# Shaping an antibody against an acyl carrier protein

The target is an acyl carrier protein from Hymenobacter terrenus, of the family that carries growing fatty acid chains. Its binding site combines a largely hydrophobic helical surface with loops bearing acidic side chains. The binder is an antibody Fv.

Target sequence: MTSATAFAPRSLQQQVLRIIGQRKSLRVRSLRLNLRLTQLYFDLLDVVDIILELESCFHITIPDDVPFVTLGDFVNYVATHTTPPAKR

Starting design: VH: EVQLVESGGGLIQPGGSLRLSCSASEFTPGIRIDTWVRQAPGKGLEWVSIILGGSMINYADSVKGRFSISRDDSRNTLYLQMNSLRAEDTAVYYCARLEIVRRDDGRLGLLYIWGQGTMVTVSS VL: QSALTQPPSASGSPGQSVTISCTGTRSDVGGSNYVSWYQQHPGKAPKLIISEDNYRPSGVPARFSGSKSGNRASLTVSGLQTEDEADYYCSSLDYFEIRWVFGTGTKVTVL

Antibody residues carry H: for the heavy chain or L: for the light chain, and target residues have no prefix. Numbering is sequential along each chain. All structures and outcomes here are computed predictions, plausible but untested by experiment.

At the start, CDR-H3 and the light chain cover the target's L44, L45, V47 and V48, while other heavy-chain residues meet the loop containing D64 and D65. Each trial mutates the current lead, the best design so far, and is compared with it.

## CDR-H2 and the acidic loop

Problem 1. Would the H:G54->K variant be predicted to bind less well than the starting design?

Solution. No, about as well, so the lead is unchanged. Glycine only grazes D65, and lysine does the same. A positive charge might suit an aspartate, but no salt bridge appears.

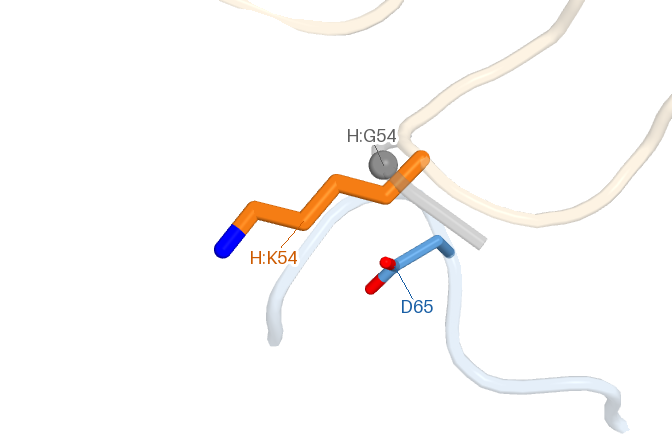
H:G54->K beside D65, with the old side chain gray, the new one orange and the target blue. The close-ups each come from a single predicted structure, whose polar contacts are dashed; some don't hold up in repeat predictions, and the text doesn't count them.

Problem 2. Might the H:S55->N variant be expected to bind more poorly?

Solution. No; binding should be similar, and serine stays. Where serine scarcely reaches D65, asparagine forms a hydrogen bond to its backbone. That bond may only repay the cost of displacing water.

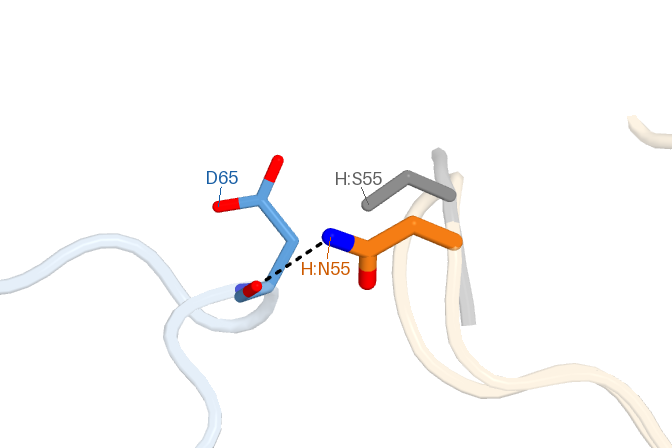
H:S55->N near the target's D65.

Problem 3. Does H:S55->D raise predicted binding?

Solution. It doesn't; it lowers it, and the mutation is dropped. Serine's faint contact with D65 gives way to no lasting contact. Since the similarly sized asparagine is tolerated, repulsion from the acidic loop is the likely cause.

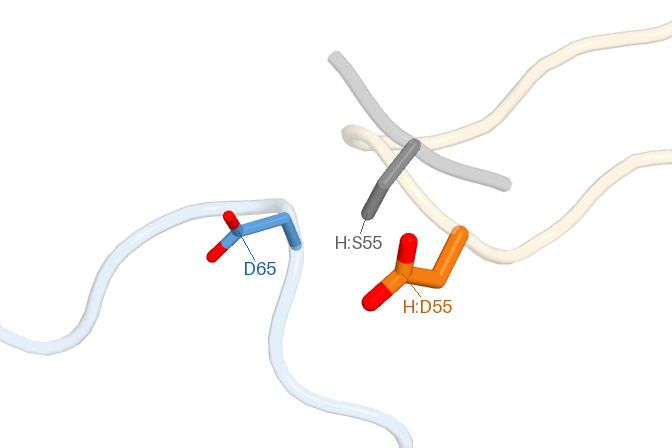
H:S55->D with the target's D65.

Problem 4. Is the H:L52->Q variant predicted to bind better, worse or the same as the current lead?

Solution. Better, and it becomes the lead. Leucine merely brushes D64 and D65, whereas glutamine rests against D64 and hydrogen-bonds to its backbone. An amide probably suits this polar loop better than a hydrocarbon does. The gain comes despite L:S32 losing its hydrogen bond to the F42 backbone.

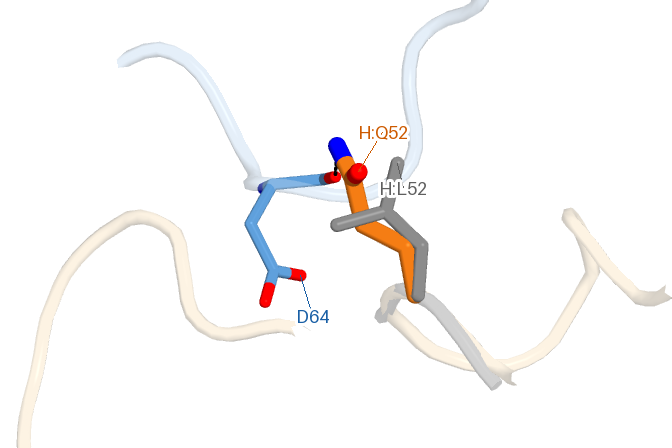
H:L52->Q beside the target's D64.

## CDR-L1 and CDR-H3 around the helix

Problem 5. Would the L:Y34->L variant bind less well than the current lead in the model?

Solution. No, it is predicted to bind better, and the mutation is carried forward. Leucine gives up tyrosine's hydrogen bond to D43 but still lies against D43 and L45. Elsewhere, H:L108 gains contact with L45 and L:S32 regains its bond to F42. The smaller side chain may let the neighbouring loops settle more closely.

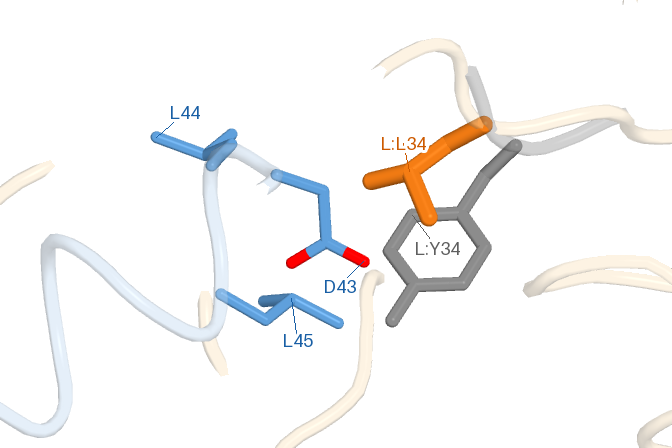
L:Y34->L with the target's D43, L44 and L45.

Problem 6. Might L:S32->G be expected to weaken binding?

Solution. Yes, poorer binding is expected, so serine stays. Its hydrogen bond to the F42 backbone disappears, and glycine only skims Y41, F42 and D43. Losing the hydroxyl probably removes an anchor for CDR-L1.

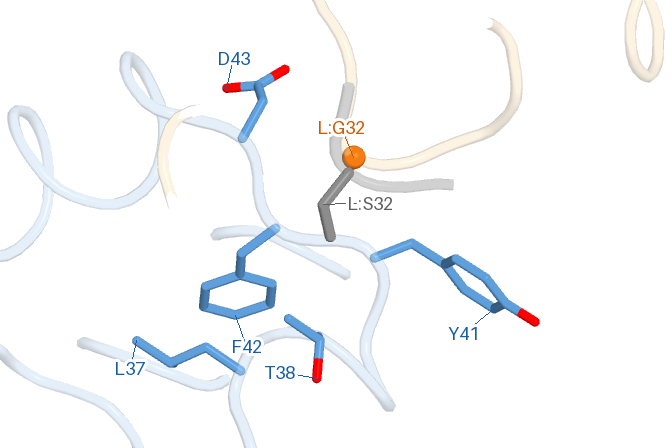
L:S32->G near the target's Y41, F42 and D43.

Problem 7. Does H:R102->K raise computed binding?

Solution. It doesn't; predicted binding is flat, and arginine remains. Neither side chain holds a steady contact with the target from this CDR-H3 position. H:L108 slips off L45 at no evident cost.

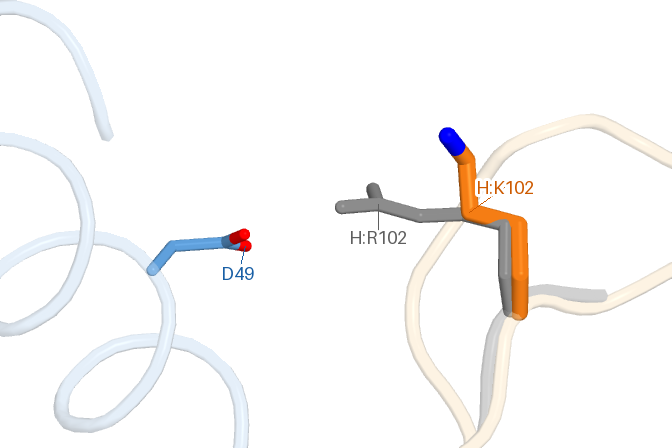
H:R102->K with the target's D49.

Problem 8. Is predicted binding better, worse or the same with L:L34->A?

Solution. Far worse, and leucine is kept. Alanine loses leucine's contacts with D43 and L45, and H:L108 also leaves L45, although L:S32 picks up Y41. A methyl group is probably too short to fill the space at the start of the helix.

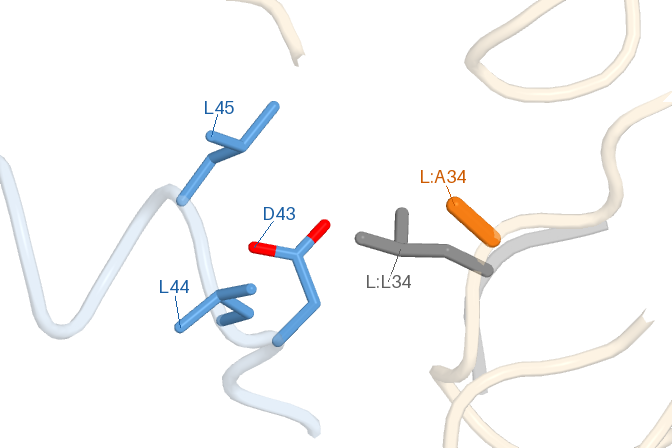
L:L34->A beside the target's D43, L44 and L45.

## The heavy-chain loops from V48 to D65

Problem 9. Would the H:G54->A variant be predicted to bind less well than the current lead?

Solution. No, about as well, so glycine stays. In the current lead, the backbone of H:G54 hydrogen-bonds to D65, and alanine preserves this. As with lysine, the side chain seems to matter little.

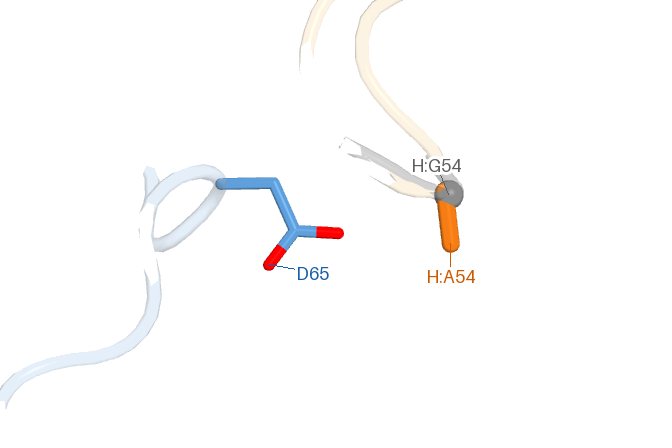
H:G54->A near the target's D65.

Problem 10. Might the H:I31->Y variant be expected to bind more poorly?

Solution. No; binding should be similar, and the lead stands. Isoleucine and tyrosine both sit against V48 and D64 from CDR-H1. The ring apparently fits but finds nothing extra to grip.

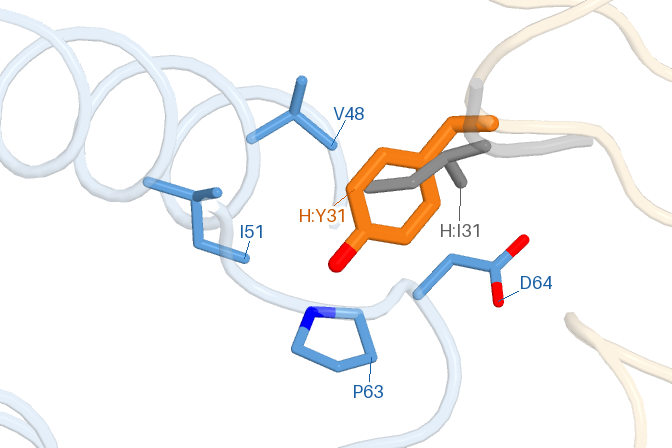
H:I31->Y with the target's V48, I51, P63 and D64.

Problem 11. Does H:M56->A increase predicted binding?

Solution. It doesn't; modelled binding is level, and methionine stays. Alanine loses methionine's contact with D65. Hydrogen bonds also vanish from H:Q52 to D64, and from H:G54 and H:S55 to D65. The contacts do not explain the unchanged result, which cautions against crediting glutamine's earlier gain to its hydrogen bond alone.

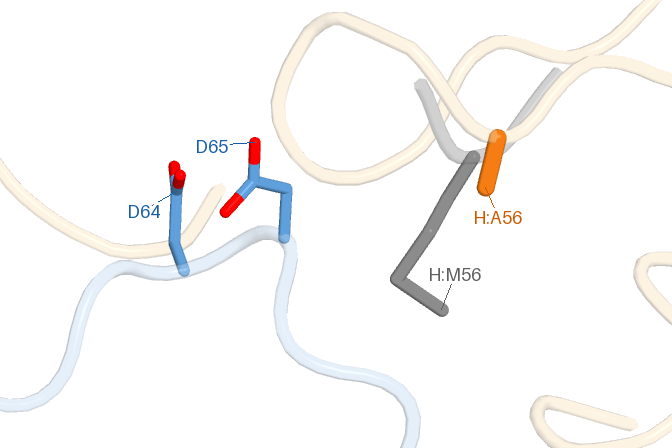
H:M56->A beside the target's D64 and D65.

Problem 12. Should the H:L108->P variant be expected to bind better, worse or the same as the current lead?

Solution. Worse, so it is set aside. This CDR-H3 leucine spans L45, V48 and D49, while proline reaches only V48 and D49. L:L34 loses L45 as well. Leaving that hydrophobic residue less covered may be the cause, and proline's rigid backbone could contribute.

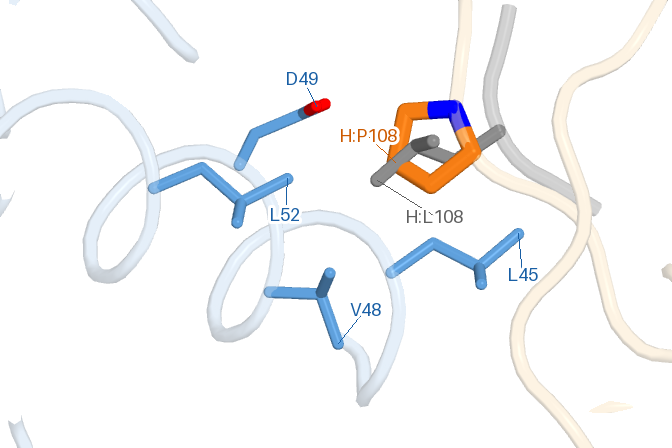
H:L108->P with the target's L45, V48, D49 and L52.

Problem 13. Would H:M56->R give weaker predicted binding than the current lead?

Solution. No, about the same, and it is not adopted. Arginine lies against D65 as methionine does, without forming a salt bridge. Short, long and charged side chains all appear acceptable here.

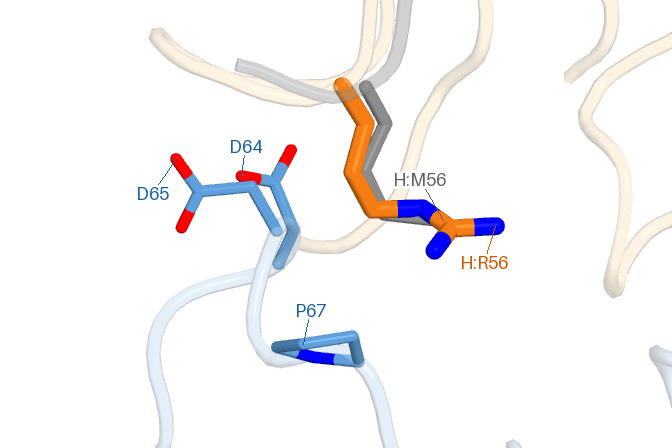
H:M56->R near the target's D64, D65 and P67.

## The light chain from L37 to V47

Problem 14. Might the L:F96->N variant be expected to bind more poorly?

Solution. Yes, poorer binding is expected, and phenylalanine stays. Its ring reaches from CDR-L3 to L37, T38, F42 and V47, of which asparagine retains only T38. L:S32 trades its F42 hydrogen bond for contact with Y41, and H:L108 leaves L45. A small polar amide is probably a poor match for this mostly hydrophobic patch.

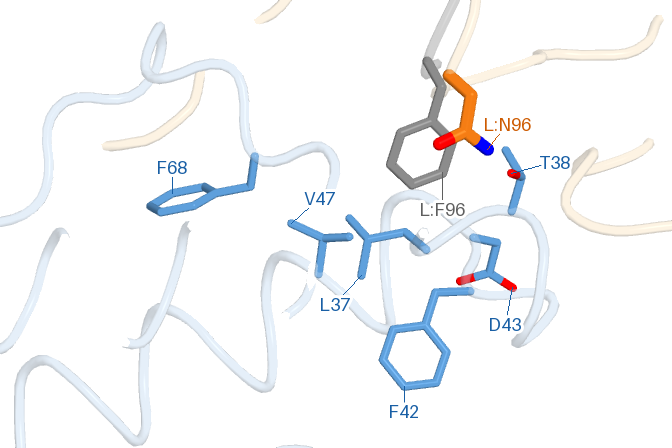
L:F96->N among the target's L37, T38, F42 and V47.

Problem 15. Does L:S32->A raise modelled binding?

Solution. It doesn't; it lowers it, so the lead is unchanged. Alanine leans on D43 but lacks serine's hydrogen bond to the F42 backbone. Together with the glycine result, this points to the hydroxyl as the useful feature.

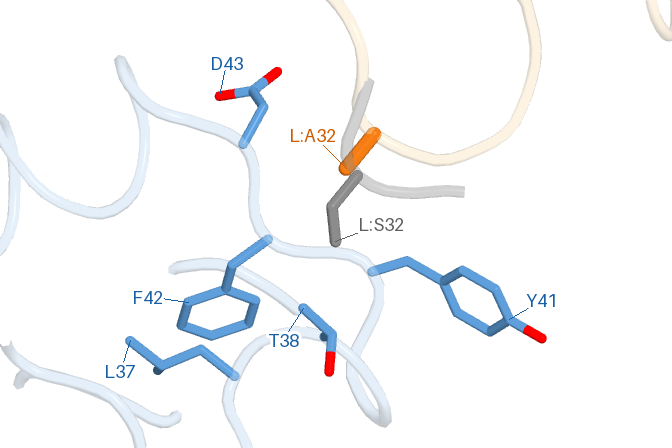
L:S32->A with the target's Y41, F42 and D43.

Problem 16. Is the L:L34->T variant better, worse or the same as the current lead in predicted binding?

Solution. Worse, and leucine remains. Leucine meets both D43 and L45, whereas threonine hardly reaches D43. With tyrosine and alanine also behind leucine, the position seems to prefer a medium-sized hydrophobic side chain.

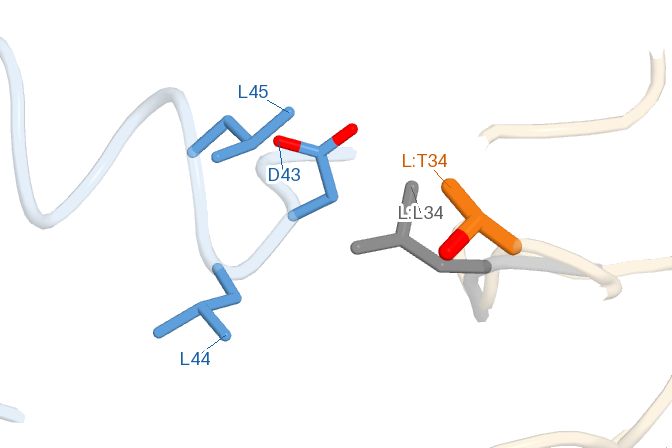
L:L34->T near the target's D43, L44 and L45.

## CDR-H1 and CDR-L3

Problem 17. Would the H:I31->H variant be predicted to bind less well than the current lead?

Solution. No, about as well, and isoleucine stays. Histidine keeps isoleucine's contacts with V48 and D64 and adds I51. The extra contact may be too slight to matter.

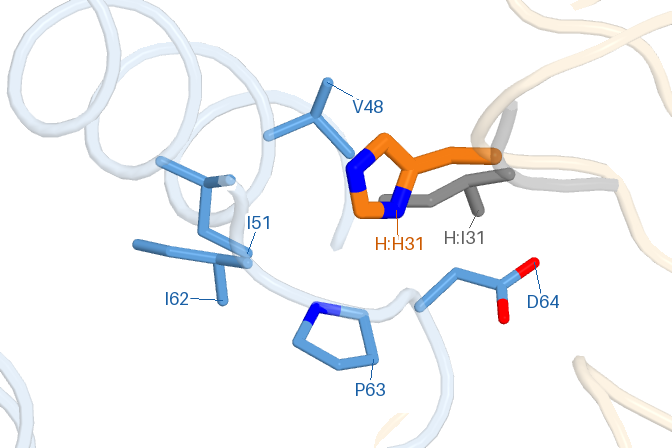
H:I31->H beside the target's V48, I51 and D64.

Problem 18. Might the L:I98->L variant be expected to bind more poorly?

Solution. No; it is predicted to bind better, and it becomes the lead. Neither residue makes a lasting contact with the target. Nearby, L:F96 gains contact with D43, while L:L34 loses L45. A subtle reshaping of CDR-L3 is possible, but the contacts do not settle the cause.

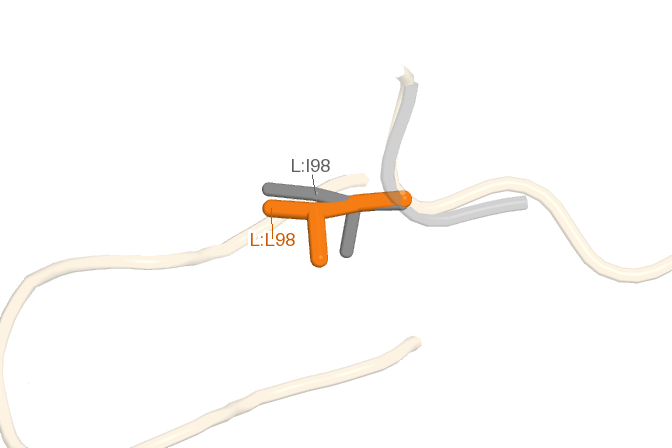
L:I98->L, with no target residue close enough to be drawn.

## The whole interface

The best design overall combines H:L52->Q + L:Y34->L + L:I98->L. It is predicted to bind far better than the starting design, and its interface is modelled with confidence.

Final design: VH: EVQLVESGGGLIQPGGSLRLSCSASEFTPGIRIDTWVRQAPGKGLEWVSIIQGGSMINYADSVKGRFSISRDDSRNTLYLQMNSLRAEDTAVYYCARLEIVRRDDGRLGLLYIWGQGTMVTVSS VL: QSALTQPPSASGSPGQSVTISCTGTRSDVGGSNLVSWYQQHPGKAPKLIISEDNYRPSGVPARFSGSKSGNRASLTVSGLQTEDEADYYCSSLDYFELRWVFGTGTKVTVL

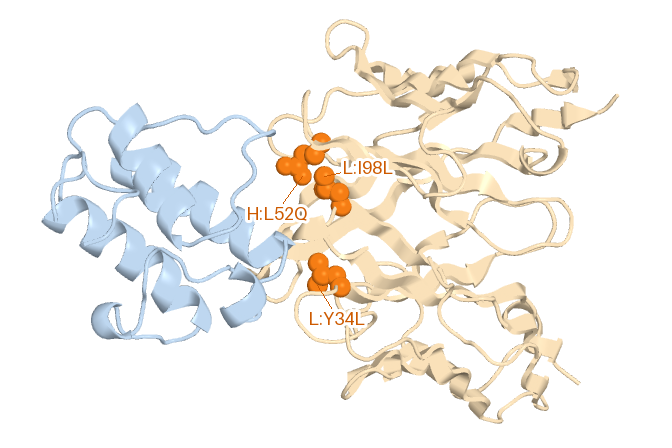
The final complex, with the target pale blue, the antibody pale orange and the side chains that differ from the start as orange spheres.

The predictions favor well-fitted hydrophobic side chains against the target's helical surface: a large nonpolar ring at L:F96 for the patch around L37, F42 and V47, leucine at H:L108 across L45 and V48, and leucine at L:L34 beside D43. H:I33, H:I100, H:L110 and L:Y95 add cover, though no trial tests them. Just outside the contact surface, L:L98 is preferred to isoleucine.

Among polar residues, they favor L:S32, whose hydroxyl meets the F42 backbone, and the neutral amide of H:Q52 beside D64. The framework's H:R71 forms a salt bridge with D64, also untested. H:I31, H:G54 and H:M56 tolerate the substitutions tried, and added positive charge near D65 brings no predicted gain. The changes to avoid are a negative charge at H:S55, proline at H:L108, a small polar replacement for L:F96, loss of the L:S32 hydroxyl and, above all, cutting L:L34 down to alanine.